Q: The target is a MerR family transcriptional regulator from the Terrabacteria group: MRIGEVAARAGVSVRSLRYYEEQGLLRSTRNPGGQRRYPDGAVDRVGLIQQLYASGLPSRAVREILPFADSGEVSPELLDLLVAERDRLDRRLAELQDVRDRLDRCIGEAHGQVPRDH

The starting binder is a nanobody, numbered sequentially along its chain: EVQLVESGGRLVRTGGSLRLSCAASGDIRNIYIMGWFRQAPGKEREVVAEINISINNIWHADFVKGRFTISRDNAKNTVYLQMNSLKPEDTAVYYCAAKELRGLRLSKYHWGQGTQVTVSS

Predicted structure:
């Protein structure tokens, strides 16, 4: 398949496909005319990459996960990797909650400074 | 397990219109693609159109562009194929197909039983 066909069927831009190749997530070959070609499974591969990114995983984690996804088995190594990424996401959520809580206190103080009608 | 039931196939005249339906049932929580394939006698099954439910992407094969439209209802468990400007070359058994993504595992296609579409001259 050509890059434009993969992009259309997978619902991504050509730029996204080039990015996935740069990140080592997707491979292509060149035909005799020098044009980039993708194997038949490329649309499925792109779909999986998109789902992993939508789950909040960075490219390095996606790159490590994809080989395990090809086997179809959930190994202890894959489970450990997923748990570590979940734990990282939990820490970021806690940080954001702290920021939100500080803003709530600022809003409450500002409300106390607004003149009230008697 | 996912189960797919097609309906709506029948005999129509060249230039006519037809709407196919596919109802998905069973454990449908992990379906991320639904679509339509067709197979004429003596030919290989070929993809006609697909919807990626996760990203709401719709795709049609070039040989049906402008004539066929895949769509999905609000309940998310039924897809349709609106077939307009039908030609004798569109005569085939039309199969509903679905793929699941369970965790990180992408399934092979699940297939319906097929519905016959016949386009007469």
């Amino acid at each position: 398949m050509r890059i434009g066909e993969v992009a259309a069927r997978a619902g991504v831009s050509v730029r996204s496909l080039r990015y996935y190749e740069e990140q080592g997530l997707l491979r292509s070959t060149r035909n005799p005319g020098g044009q980039r070609r993708y194997p038949d499974g490329a649309v499925d591969r792109v779909g999986l990459i998109q789902q992993l990114y939508a789950s909040g995983l960075p490219s390095r984690a996606v790159r490590e996960i994809l080989p395990f996804a090809d086997s179809g088995e959930v190994s202890p190594e894959l489970l450990d990797l997923l748990v570590a990424e979940r734990d990282r996401l939990d820490r970021r959520l806690a940080e954001l909650q702290d920021v939100r809580d500080r803003l709530d206190r600022c809003i409450g103080e500002a409300h106390g400074q607004v003149p009230r009608d008697h | 397990e996912v189960q797919l039931v097609e309906s709506g196939g029948r005999l129509v005249r060249t230039g006519g219109s037809l709407r196919l339906s596919c109802a998905a049932s069973g454990d449908i929580r992990n379906i991320y693609i639904m679509g339509w394939f067709r197979q004429a006698p003596g030919k290989e099954r070929e993809v006609v159109a697909e919807i990626n439910i996760s990203i709401n992407n719709i795709w049609h094969a070039d040989f049906v562009k402008g004539r066929f439209t895949i769509s999905r209802d609000n309940a998310k468990n039924t897809v349709y194929l609106q077939m307009n400007s039908l030609k004798p070359e569109d005569t085939a058994v039309y199969y509903c197909a679905a793929k699941e993504l369970r965790g990180l595992r992408l399934s092979k296609y699940h297939w319906g039983q097929g519905t016959q579409v016949t386009v007469s001259s």

A: Nothing here is measured, so every structure and every effect on binding is a model's prediction.

Q: What's the effect on binding of swapping the binder's Ser54 to Gln and Leu101 to Gln?

A: Positive, as predicted. In CDR2, Ser54 hydrogen-bonds to target Gln51, which Gln54 only grazes. In CDR3, Gln101 rests against target Gln51 as the leucine does, and binder Leu106 gains contact with target Leu48. A polar neighbour may suit Gln51 better, but neither swap can be credited alone. This mutant becomes the current lead.

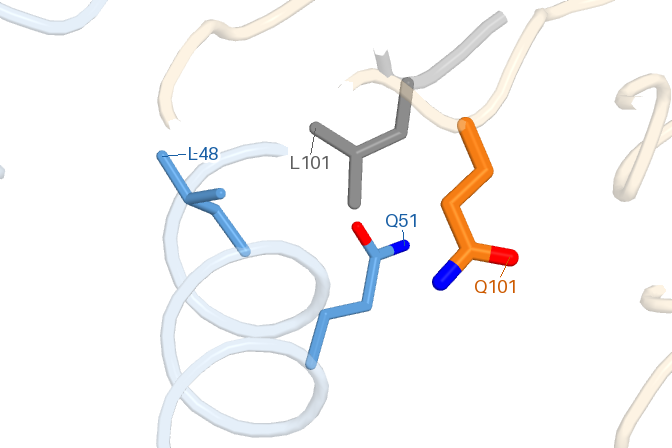
Leu101 to Gln beside target Leu48 and Gln51, with the old side chain gray, the new one orange and target residues blue. Throughout, dashed lines are the polar contacts of just the one model drawn; a bond that most other predictions lack is treated as absent in the text.

Q: Would Glu50 to Arg with Arg105 to Trp tighten or loosen the grip on the target?

A: Loosen it greatly, in the model, which finds no reliable placement for this mutant. In the current lead, Glu50 in CDR2 forms a salt bridge with target Arg9, and Arg105 in CDR3 lies against target Gly72. Arg50 would probably repel Arg9, though the tryptophan may also contribute.

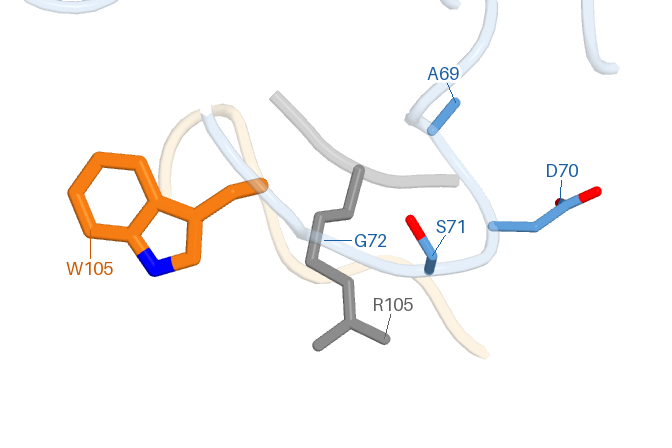
Arg105 to Trp, overlaid on the earlier design's pose, near target Ala69, Asp70, Ser71 and Gly72.

Q: Does Tyr109 to Lys, in CDR3, leave the target bound more firmly than the current lead does?

A: No, less firmly, by prediction. Tyr109 brushes target Arg9, while the lysine finds no stable partner. Binder Gln54 gains a hydrogen bond to target Gln51, but binder Leu106 leaves target Leu48, and binder Lys99 comes close to Arg9. More positive charge may be unwelcome near that arginine.

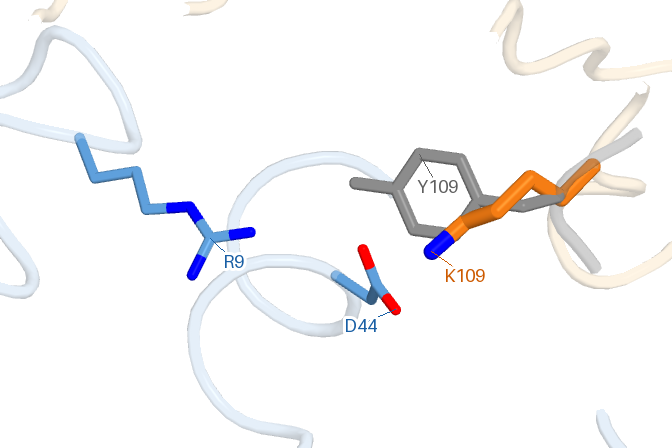
Tyr109 to Lys, with target Arg9 and Asp44.

Q: What's the effect of Leu104 to Thr together with Arg105 to Ala?

A: Strongly negative, in the prediction. These CDR3 residues normally lean on target Ile65 and Gly72, respectively, and the mutant has no convincing docked arrangement. Shrinking both plausibly removes useful packing surface, though their shares can't be separated.

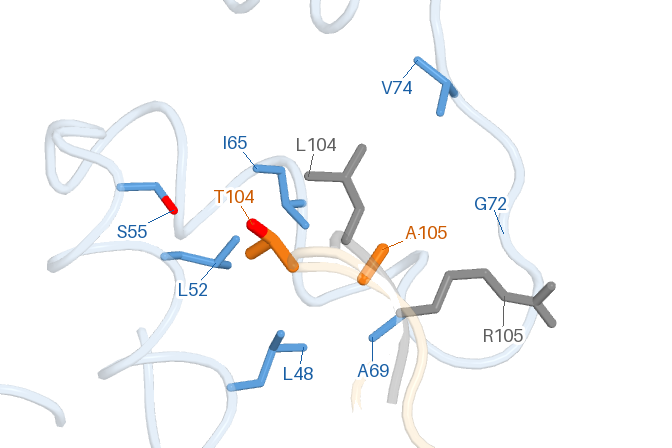
Leu104 to Thr and Arg105 to Ala, overlaid on the earlier design's pose, with target residues including Leu48, Ile65 and Gly72.

Q: Would Leu104 to Ile alone tighten or loosen the grip?

A: Loosen it, the model says. Either side chain meets target Ile65, and binder Gln101 even gains a hydrogen bond to target Gln51, so the contacts don't explain the loss. Perhaps isoleucine, which branches nearer the backbone, fits this hydrophobic patch less comfortably.

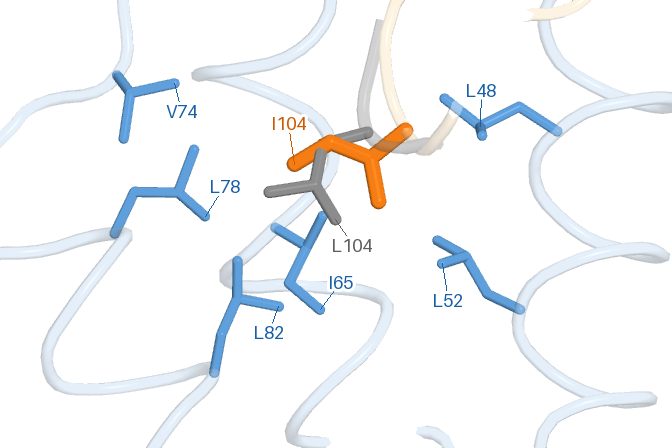
Leu104 to Ile among target Leu48, Leu52, Ile65, Val74, Leu78 and Leu82.

Q: I'm curious whether Glu50 to Asp holds the target more firmly.

A: No, less firmly, as computed. The salt bridge to target Arg9 survives, and binder Gln54 and Gln101 gain hydrogen bonds to target Gln51. However, Gln101 loses its packing there, and binder Asn57 comes off target Gly11. Reaching Arg9 with a shorter acid may shift the surrounding interface.

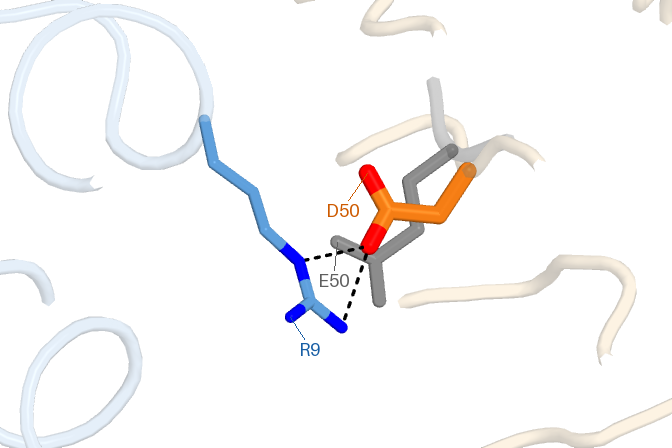
Glu50 to Asp beside target Arg9.

Q: How do Trp59 to Tyr and Leu104 to Lys together affect binding?

A: Very negatively, according to the model, which cannot place the mutant with any certainty. In the current lead, Trp59 in CDR2 covers target Ala8 and Arg9, and Leu104 meets target Ile65. A smaller ring and a charge in a hydrophobic patch could each be costly.

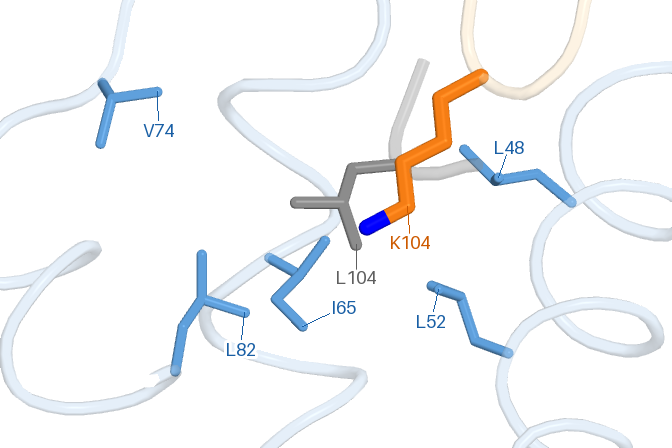
Leu104 to Lys, with target Leu48, Leu52, Ile65, Val74 and Leu82.

Q: Would Gly103 to Pro, in CDR3, tighten the grip or loosen it?

A: Tighten it, by prediction. The glycine skims target Leu48 and Leu52, the proline has no lasting contact, and binder Lys99 moves near the similarly charged target Arg9. None of that accounts for the gain. Proline restricts the backbone, so it may hold the loop in a useful shape. The swap joins the current lead.

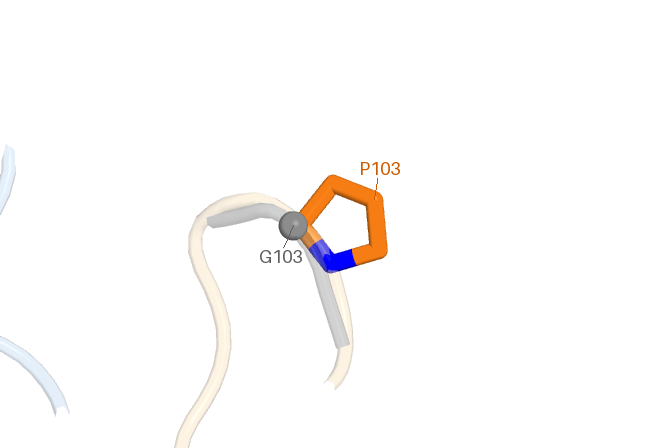
Gly103 to Pro, with no target residue close enough to draw.

Q: Is the target bound more firmly with Glu100 to Leu and Leu106 to Pro, both in CDR3?

A: No, less firmly, as modelled. Position 100 has no consistent target contact either way. Leu106 sits against target Asp44 and Leu48, whereas Pro106 meets target Ala69 instead. Losing the leucine's reach may outweigh a new hydrogen bond from binder Tyr109 to target Arg9, although this pair doesn't isolate the cause.

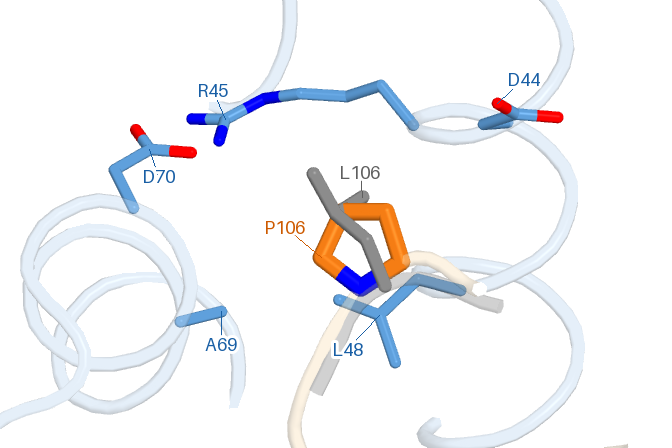
Leu106 to Pro near target Asp44, Arg45, Leu48, Ala69 and Asp70.

Q: What's the effect of Asn57 to Val, in CDR2?

A: Negative, with a large predicted loss. Asn57 hydrogen-bonds to the backbone of target Ala8 and Arg9 and nestles against target Gly11. Valine just grazes Ala8. Its side chain cannot form hydrogen bonds, which probably leaves that stretch of target backbone without a polar partner.

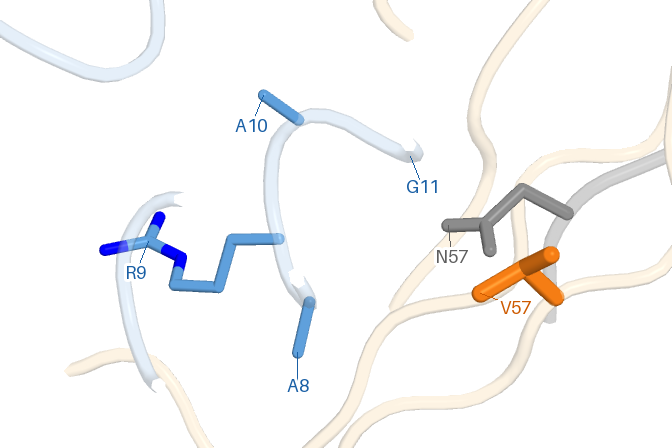
Asn57 to Val alongside target Ala8, Arg9, Ala10 and Gly11.

Q: Would Ser107 to Pro tighten or loosen the hold?

A: Tighten it, in the model. The serine has no regular partner on the target, while the proline ring settles against Asp44 in a target helix. Added contact and a stiffer CDR3 could both help. The current lead now carries this swap too.

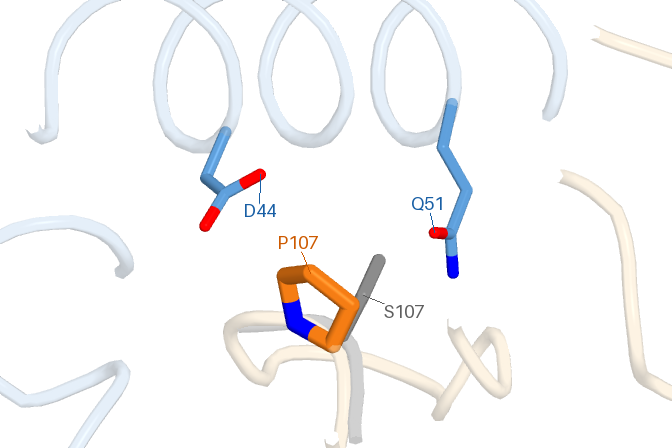
Ser107 to Pro, with target Asp44 and Gln51.

Q: Does Leu106 to Tyr bind more firmly than that lead?

A: No, about as firmly, by prediction. Leu106 now touches target Asp44, Leu48 and Ala69, with a hydrogen bond between its backbone and that of Ala69. Tyrosine keeps all this, reaches target Arg45 and Asp70, and hydrogen-bonds to Arg45. The cost of stripping water from those polar groups may cancel the benefit. Leucine stays.

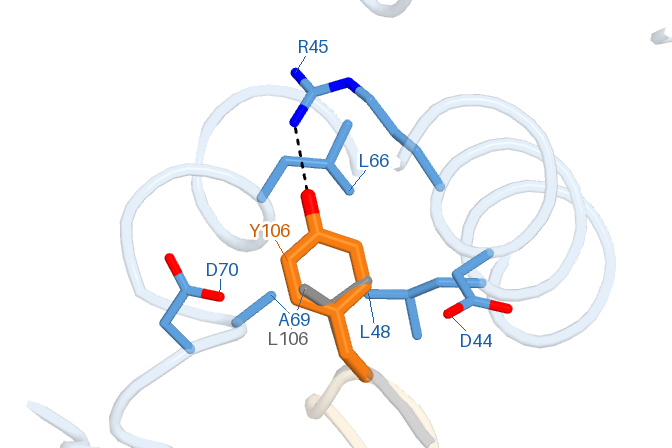
Leu106 to Tyr among target Asp44, Arg45, Leu48, Leu66, Ala69 and Asp70.

Q: And the effect of Leu106 to Gly?

A: Sharply negative, as computed, with no dependable bound structure. Glycine has no side chain to lay against target Asp44, Leu48 and Ala69, and its flexibility may also unsettle the backbone hydrogen bond. Since leucine and tyrosine both serve, this position seems to need bulk.

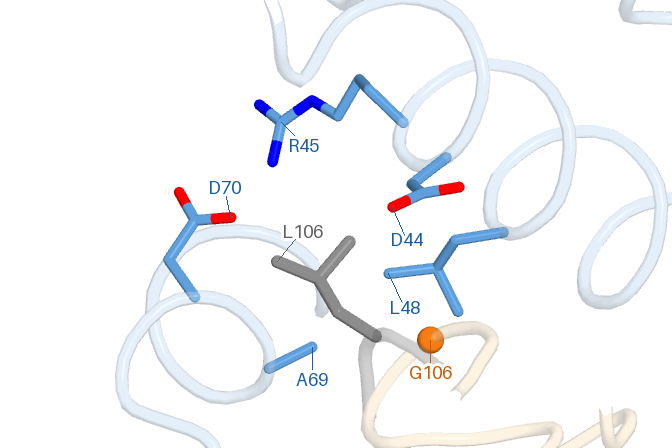
Leu106 to Gly, with target Asp44, Arg45, Leu48, Ala69 and Asp70.

Q: Would Arg102 to Tyr plus Pro107 to Val tighten or loosen the grip?

A: Loosen it considerably, the model suggests, and how the mutant sits is unclear. In the current lead, Arg102 makes a backbone hydrogen bond with target Gln51, and Pro107 presses on target Asp44. The pair may disturb the CDR3 shape behind both contacts, but neither swap can be singled out.

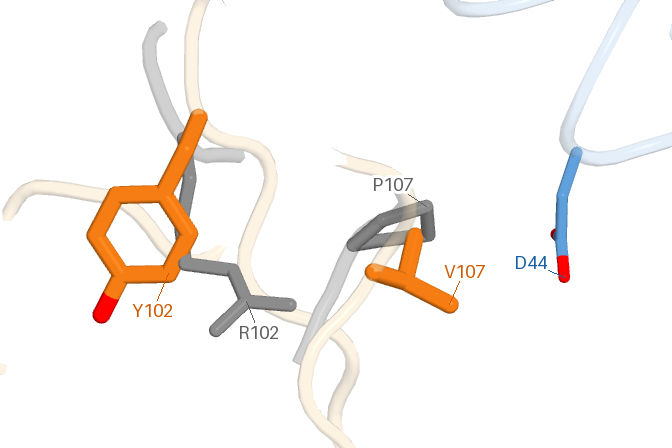
Pro107 to Val and Arg102 to Tyr, with target Asp44.

Q: I wonder whether Leu104 to Met leaves the target more firmly bound.

A: No, it's expected to bind about as firmly. Both residues contact target Ile65 and Leu82. Flexible, nonpolar methionine can presumably follow leucine's shape between these helical residues in a way isoleucine cannot. The current lead is unchanged.

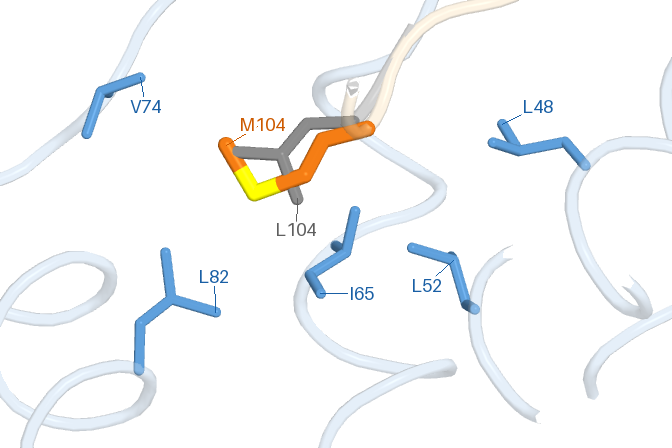
Leu104 to Met among target Leu48, Leu52, Ile65, Val74 and Leu82.

Q: What does Arg105 to Tyr do to binding?

A: Neutral, in the prediction. Arginine lies along Gly72 in a target loop, and tyrosine keeps that contact while adding target Ala69. The positive charge therefore looks dispensable, with either large side chain supplying a surface to rest there. Arginine is retained.

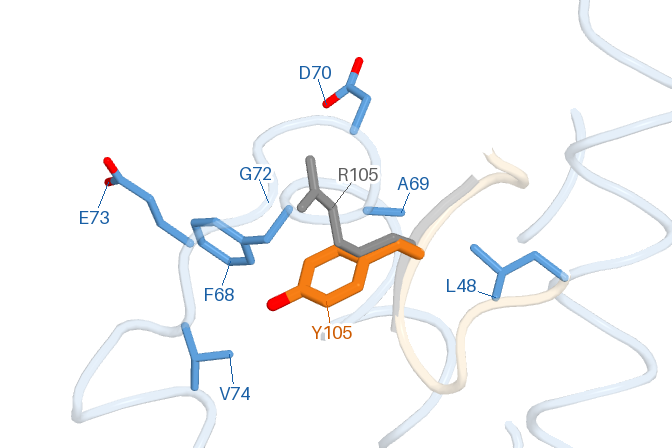
Arg105 to Tyr, with target residues including Phe68, Ala69 and Gly72.

Q: Would Leu106 to Pro, now by itself, tighten or loosen the grip?

A: Loosen it, as modelled. Proline gives up target Asp44 and only brushes target Leu48 and Ala69, while binder Leu104 loses target Ile65. The backbone hydrogen bond to Ala69 also disappears, possibly because proline has no amide hydrogen to donate.

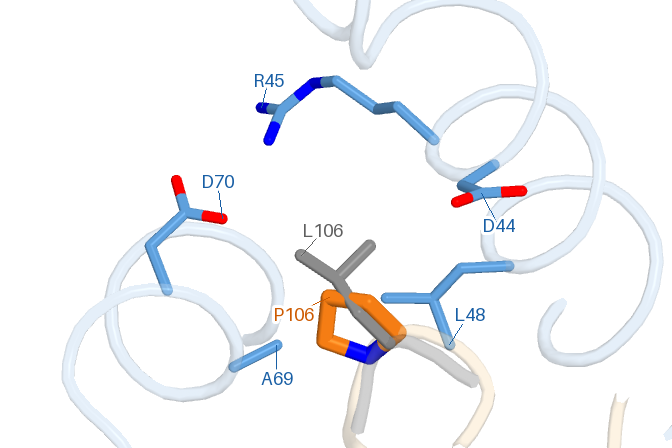
Leu106 to Pro beside target Asp44, Arg45, Leu48, Ala69 and Asp70.

Q: Does Ile55 to Val, in CDR2, hold the target more firmly?

A: No, predicted binding is about the same. Isoleucine touches target Gly11, and the shorter valine makes no persistent contact, so that touch probably contributes little. The current lead keeps isoleucine.

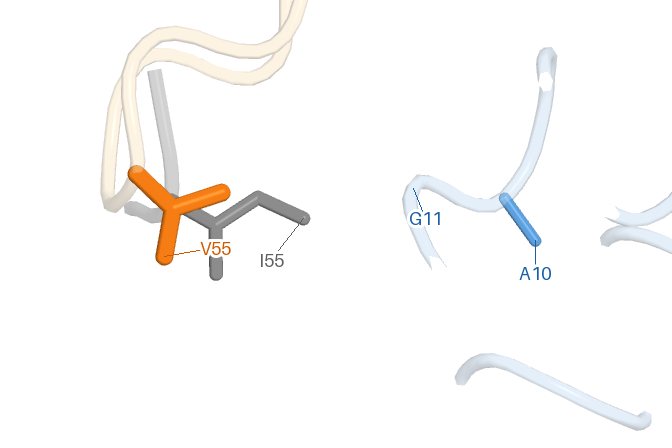
Ile55 to Val near target Ala10 and Gly11.

Q: What's the effect of Trp59 to Arg with Arg105 to His?

A: Heavily negative, by prediction. Arg59 still meets target Arg9 but loses target Ala8, and binder Asn57 loses its hydrogen bonds to their backbone and its contact with target Gly11. His105 keeps target Gly72 and adds Ala69 and Ser71. The losses cluster around position 59, suggesting trouble from a positive charge beside Arg9, though that swap isn't isolated.

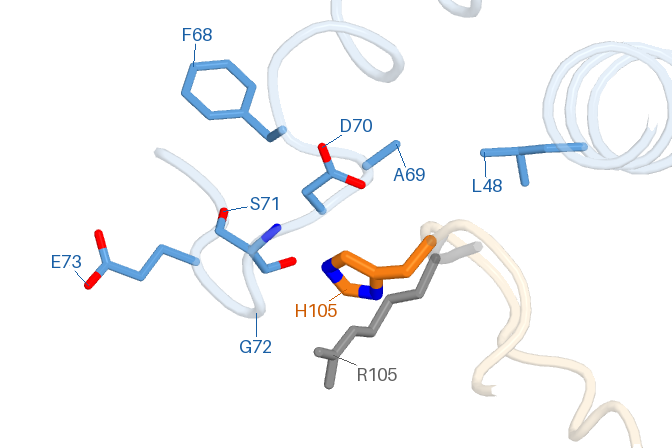
Arg105 to His, with target residues including Ala69, Ser71 and Gly72.

Q: Which design comes out best overall?

A: The one carrying Ser54 to Gln, Leu101 to Gln, Gly103 to Pro and Ser107 to Pro. It is predicted to bind far better than the starting nanobody, with a confidently modelled interface.

Its sequence is: EVQLVESGGRLVRTGGSLRLSCAASGDIRNIYIMGWFRQAPGKEREVVAEINIQINNIWHADFVKGRFTISRDNAKNTVYLQMNSLKPEDTAVYYCAAKEQRPLRLPKYHWGQGTQVTVSS

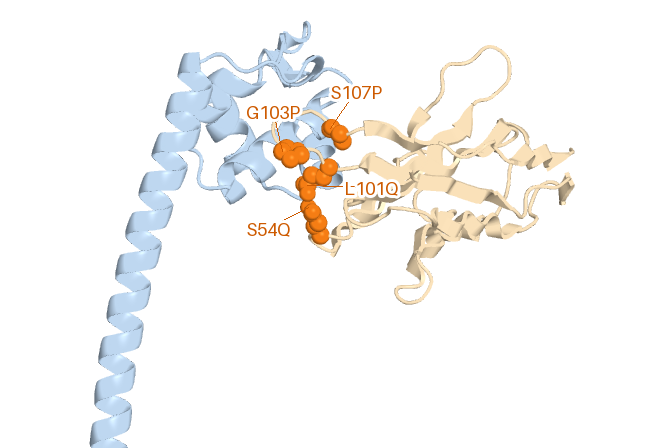
The whole final complex, with the target pale blue, the binder pale orange and the side chains that differ from the start as orange spheres.

Q: So what does this target want from a binder?

A: Around target Ala8, Arg9 and Gly11, the predictions favor an acid with glutamate's reach at binder position 50 and asparagine at 57 to hydrogen-bond to the backbone. They probably also favor tryptophan's broad ring at 59, though that rests on paired swaps.

In CDR3, they favor leucine or methionine at 104 against target Ile65 and Leu82, and leucine or tyrosine at 106 against target Asp44, Leu48 and Ala69. Prolines at 103 and 107 flank that stretch and may steady it. In the best design, binder Lys99 forms a salt bridge with target Asp44, which binder Tyr109 also hydrogen-bonds to, while binder Gln101 and Arg102 engage target Gln51. There is room for valine at 55 and tyrosine at 105.

The predictions argue against shortening the acid at 50, or placing valine at 57, isoleucine at 104, or glycine or proline at 106. Added positive charge near target Arg9 also looks best avoided. Extra contacts alone don't ensure tighter predicted binding, which seems to depend more on side-chain fit and loop shape.